Interviewer: A lone tryptophan sits in a helix at this site on the target, a DUF91 domain-containing protein from Cyanophyceae. The target sequence is MLRQSKGKFLFKSESLLEEFIWLHLSSLLNLTKVKKQHIINKQNRADILGVNSLGNLAILELKKGGDKGSIDQLIRYKNNLINDRPQTSEFSKVDFNKDFLLIAVASYFSDSTITYAETKIPGCLLLTYQVKKNFKRRIPFNIDKY

The starting minibinder is QSRLLEKLAGAKSAESFKKAAKEVLKAFREELKKDPSEENREALLSGYWQAMLQAADGSDSESDKILDVGQDLLDAFLANQ

What surrounds that tryptophan?

Designer: The target's W22 lies near a hydrophobic patch of F11, L16, F20 and L23, bordered by charged K12, E19 and K33. The binder faces it with helices 3 and 4. All structures and binding effects here are predictions, not measurements. Each mutant is compared with the parent, the best design so far.

Interviewer: After D72Y with L74A, does binding go down?

Designer: Yes, predicted binding falls sharply. In the parent's helix 4, D72 forms a salt bridge with the target's K12, and L74 rests against its L16. The substitutions remove a charge and shorten a greasy side chain, and either could be responsible. The mutant has no reliable modelled position on the target.

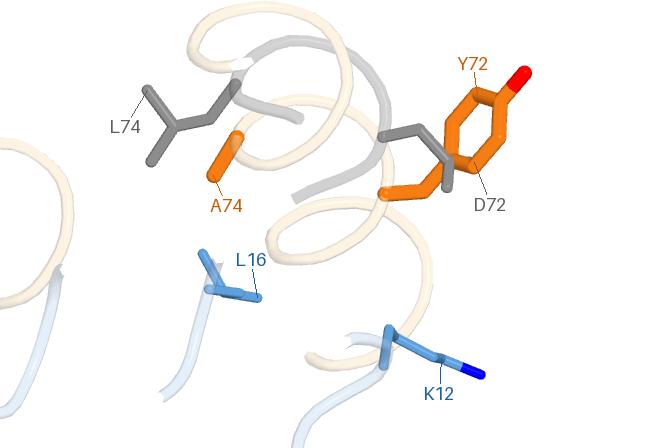
L74A and D72Y beside target K12 and L16, with old side chains gray, new ones orange and target residues blue. Only one of the repeated predictions is pictured each time, with dashes for its possible hydrogen bonds; the text follows the consensus of the predictions, so the two can differ.

Interviewer: Predict the consequence of W49F for target engagement.

Designer: Probably stronger engagement. In helix 3, the tryptophan touches the target's F11 and F20. Phenylalanine keeps F20, gives up F11 and reaches L23, which the binder's L45 releases. The smaller ring may settle more easily into this patch. This mutant becomes the parent.

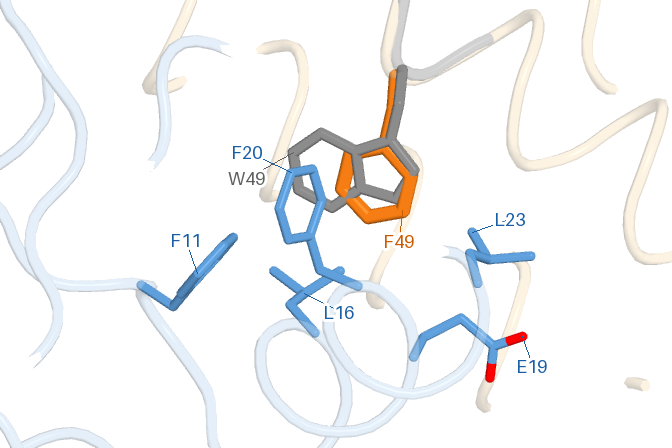
W49F with target F11, L16, E19, F20 and L23.

Interviewer: What would you anticipate from S46K with L78M?

Designer: A predicted improvement, so both carry forward. In helix 3, S46 only grazes the target's L23, while lysine reaches its H24. In helix 4, L78 just brushes the target's L16, while methionine lies across S15, L16 and E19. The binder's F49 and Q71 also pick up target F11. Longer side chains plausibly cover more surface, but the credit can't be divided.

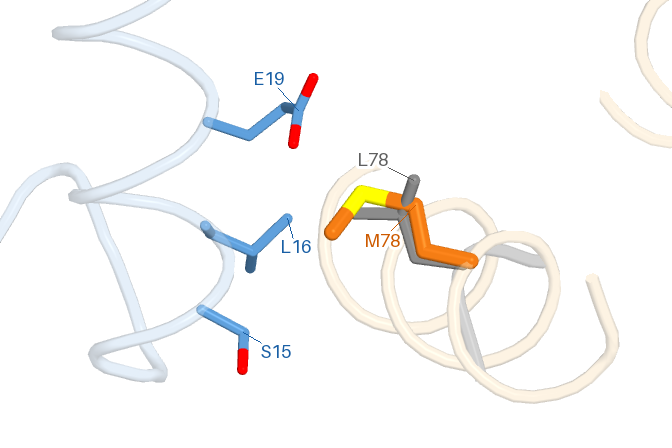
L78M with target S15, L16 and E19.

Interviewer: Tell me what S63E with M78N does to affinity.

Designer: It lowers predicted affinity greatly. S63, in helix 4, skims the target's K133, and glutamate finds no lasting partner. N78 hydrogen-bonds to the target's E19 but gives up methionine's broad contact, and the binder's F49 loses target F11 and E19. Lost packing may outweigh the new bond, though either substitution could be at fault.

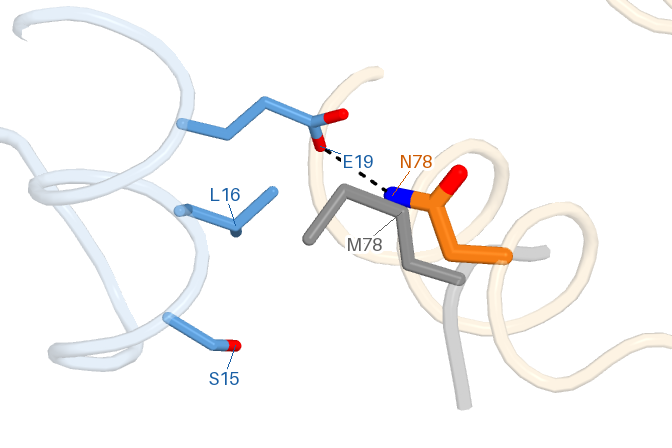
M78N with target S15, L16 and E19.

Interviewer: True or false: L67F would outperform the parent.

Designer: True, it is predicted to bind better. Leucine at this helix 4 position hardly reaches the target's K133. Phenylalanine sits against the target's F11 and V131, so the larger ring seems to bridge hydrophobic groups on a loop and a strand. This is the new parent.

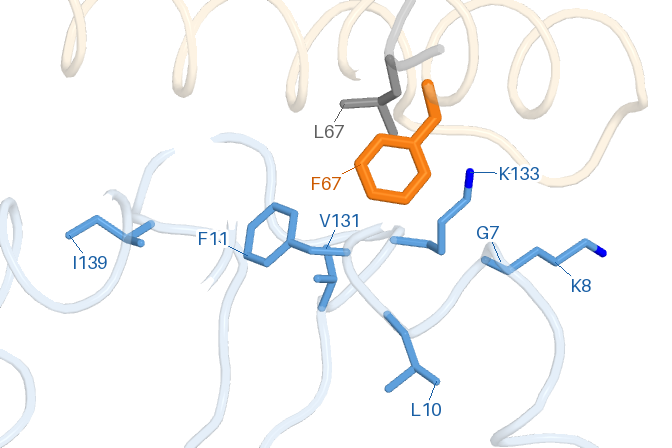
L67F with target G7, K8, L10, F11, V131, K133 and I139.

Interviewer: Does E38D reduce affinity?

Designer: No, predicted affinity seems steady. Neither acid at this helix 3 position keeps a contact with the target, so shortening it probably costs little. The parent keeps E38.

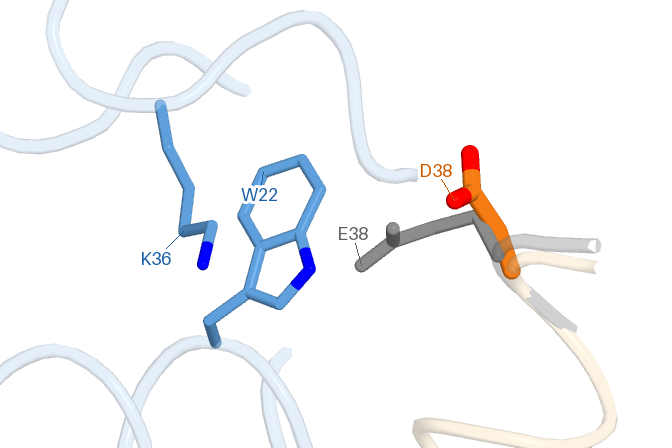
E38D with target W22 and K36.

Interviewer: After F49V, does binding go down?

Designer: Yes, steeply, in the prediction. The parent's F49 now spans the target's F11, L16, E19, F20 and L23, whereas valine reaches only F20. The binder's E42 and L45 gain some packing, but apparently too little to replace a ring in the middle of the patch.

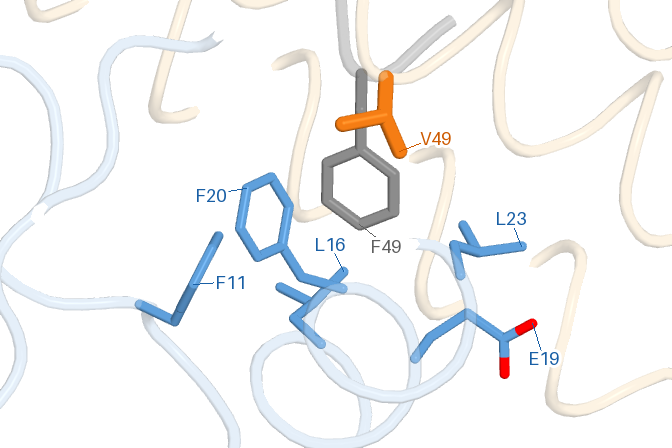
F49V with target F11, L16, E19, F20 and L23.

Interviewer: Predict the consequence of A56Y with M78V.

Designer: Probably no change in engagement. A56, in helix 3, has no stable target contact, while tyrosine leans on the target's V131. Valine at 78 trades methionine's reach for a faint touch on target E19, and the binder's F49 loses target L16. A gain may offset a loss, or both may matter little. Neither substitution is kept.

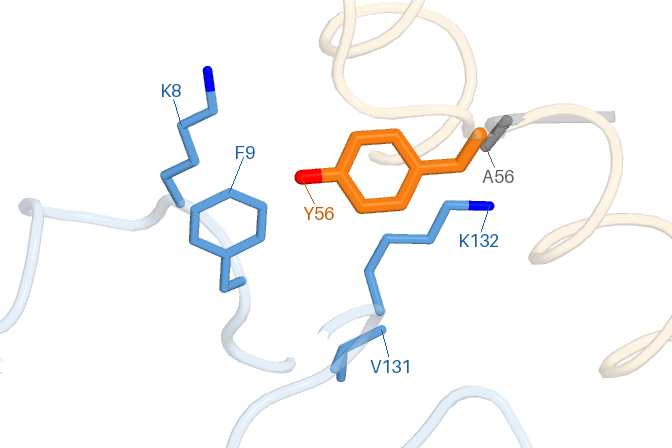
A56Y with target K8, F9, V131 and K132.

Interviewer: What would you anticipate from E42L?

Designer: A large predicted decline. From helix 3, E42 hydrogen-bonds to the target's W22, forms a salt bridge with K33 and touches L23. Leucine lies against W22 and L23 but can make neither polar interaction. The binder's E38 picks up a bond to W22, yet its F49 and L53 lose contacts. I infer that the carboxylate helps hold the helix in place.

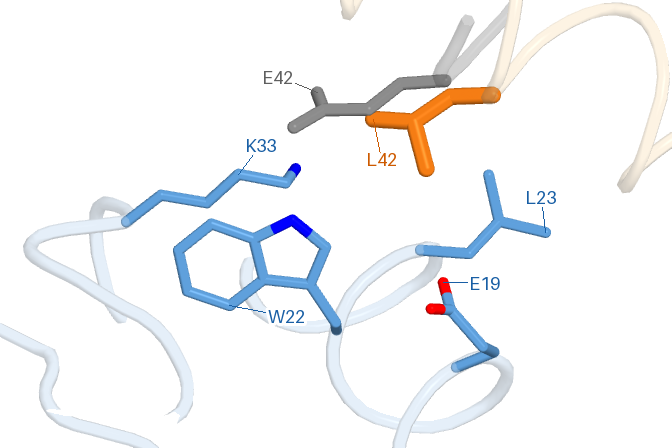
E42L with target E19, W22, L23 and K33.

Interviewer: Tell me what F67A does to affinity.

Designer: It lowers the computed affinity. Alanine gives up the ring's contacts with target F11 and V131 and meets target F9, as do the binder's M52, L53 and Q71. The binder's F49 also loses target F11 and L16. The interface seems to rearrange around the gap without making up for it.

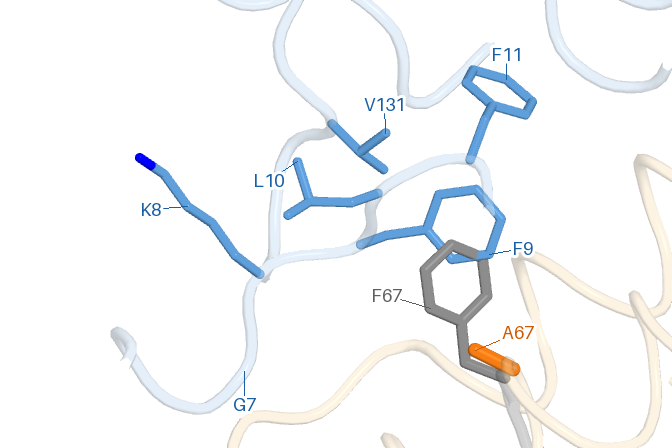
F67A with target G7, K8, F9, L10, F11 and V131.

Interviewer: True or false: F49W would outperform the parent.

Designer: False, it is predicted to do far worse. The restored tryptophan keeps the target's F11, L16 and F20 but misses E19 and L23. The binder's F67 and Q71 both lose target F11, which suggests that the bulkier ring disturbs its neighbours' packing.

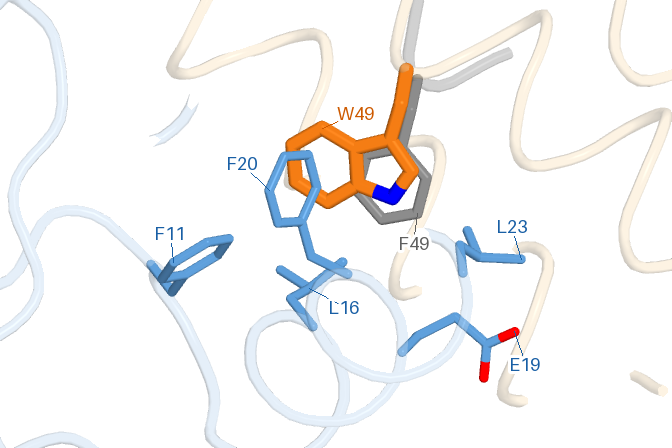
F49W with target F11, L16, E19, F20 and L23.

Interviewer: Does D57Q with F67L reduce affinity?

Designer: Yes, predicted affinity decreases. D57, in a binder loop, only grazes the target's K133, N134 and F135, while glutamine lies against F135 and hydrogen-bonds to its backbone. Leucine at 67 exchanges target F11 and V131 for F9. Since L67F helps alone, its reversal is the likelier cause, though this pair can't separate them.

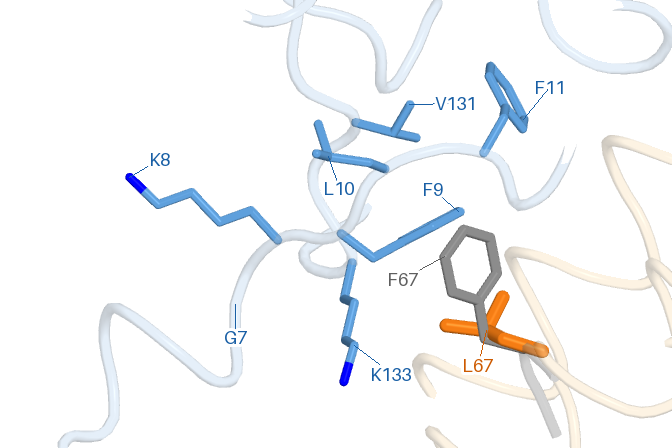
F67L with target G7, K8, F9, L10, F11, V131 and K133.

Interviewer: After F49M, does binding go down?

Designer: Yes, it is expected to weaken. Methionine retains the target's E19 and F20 but lets go of F11, L16 and L23. The binder's K46, L53 and F67 lose contacts too. Being hydrophobic seems insufficient here; phenylalanine's size and flat shape probably matter as well.

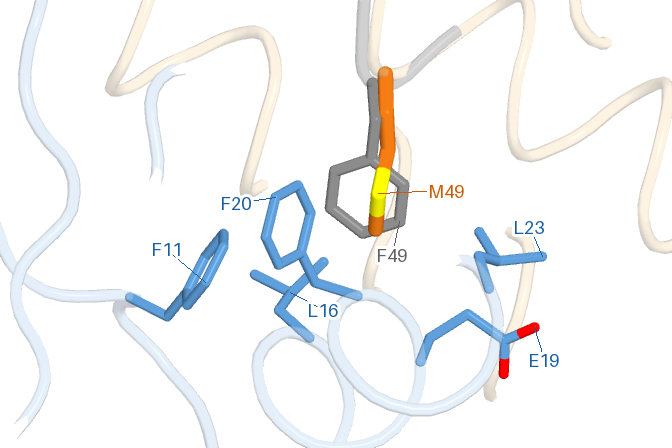
F49M with target F11, L16, E19, F20 and L23.

Interviewer: Predict the consequence of M78E.

Designer: Probably much weaker engagement. Methionine's packing on the target's S15, L16 and E19 disappears, and a negative charge lands close to E19. The binder's D75 also loses its hydrogen bond to target S13. Because valine is tolerated here alongside A56Y, repulsion probably adds to any cost of lost packing.

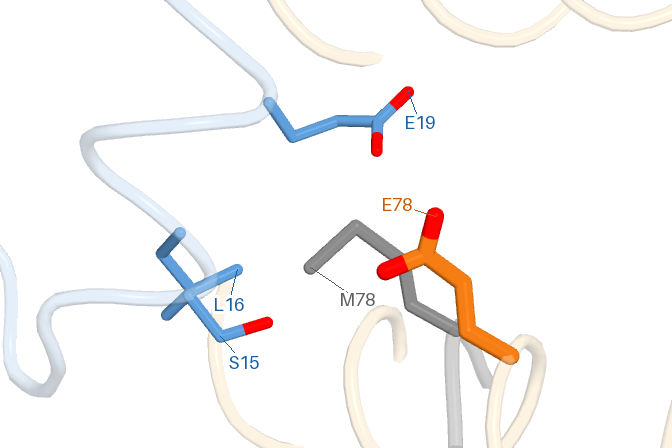
M78E with target S15, L16 and E19.

Interviewer: What would you anticipate from A76E?

Designer: Essentially no predicted change. Neither residue at this helix 4 position holds a target contact, so the charge probably meets solvent. The binder's Q50 gains target F135 and its F67 loses target F11, with no apparent net effect. The parent keeps A76.

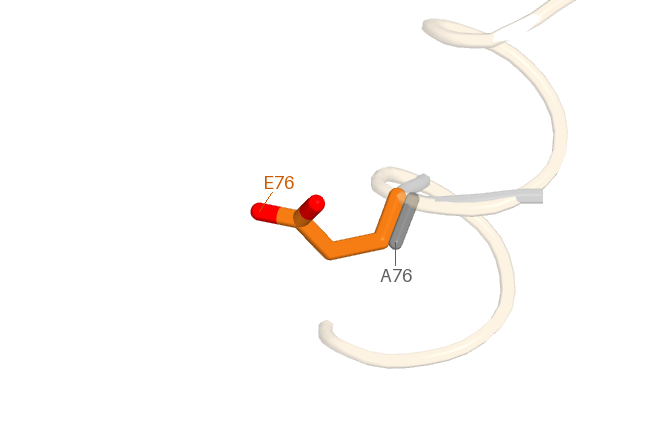
A76E, with no target residue near enough to draw.

Interviewer: Tell me what L45K with L74E does to affinity.

Designer: It lowers predicted affinity drastically, leaving no dependable bound arrangement. In the parent, L45 in helix 3 rests on the target's E19, and L74 in helix 4 on its L16. Lysine might seem a natural partner for E19, but charges beside a hydrophobic patch can be costly to bury. Neither substitution can be blamed individually.

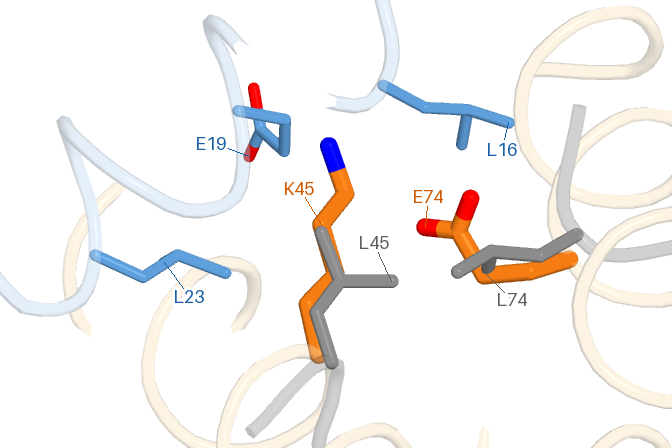
L45K and L74E with target L16, E19 and L23.

Interviewer: Which design comes out best overall?

Designer: The one carrying S46K, W49F, L67F and L78M, predicted to bind far better than the start, with a confidently modelled interface. Its sequence is QSRLLEKLAGAKSAESFKKAAKEVLKAFREELKKDPSEENREALLKGYFQAMLQAADGSDSESDKIFDVGQDLLDAFMANQ

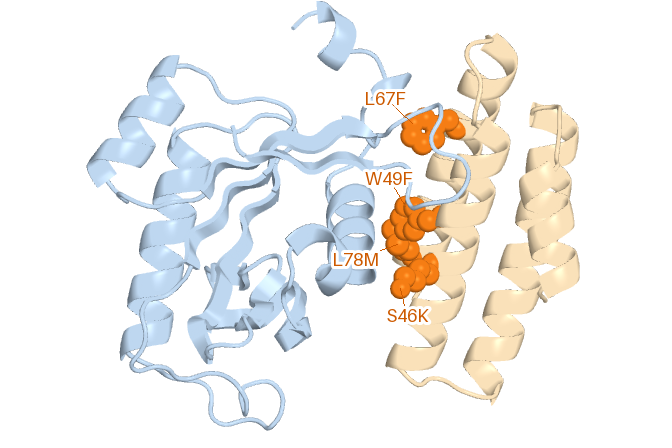
The whole final complex, with the target pale blue, the binder pale orange and side chains that differ from the start as orange spheres.

Interviewer: So what does this target want from a binder?

Designer: The predictions favor a hydrophobic centre with matched polar edges. At binder position 49, phenylalanine covers the target's F11, L16, F20 and L23 better than tryptophan, methionine or valine. At 67, phenylalanine against target F11 and V131 beats leucine or alanine. At 42, they favor glutamate, pairing with the target's W22 and K33.

Methionine at 78 and lysine at 46 are favored as a pair. The binder's L45, L74 and D72 look worth keeping, though that evidence comes only from double mutants. In the model, its R41 pairs with target E19, and its D68 and D72 with target K12, while positions 38 and 76 appear tolerant.

The predictions argue against shrinking either phenylalanine, enlarging the one at 49, making 42 hydrophobic, charging 45 and 74 together, or placing an acid at 78 beside the target's E19.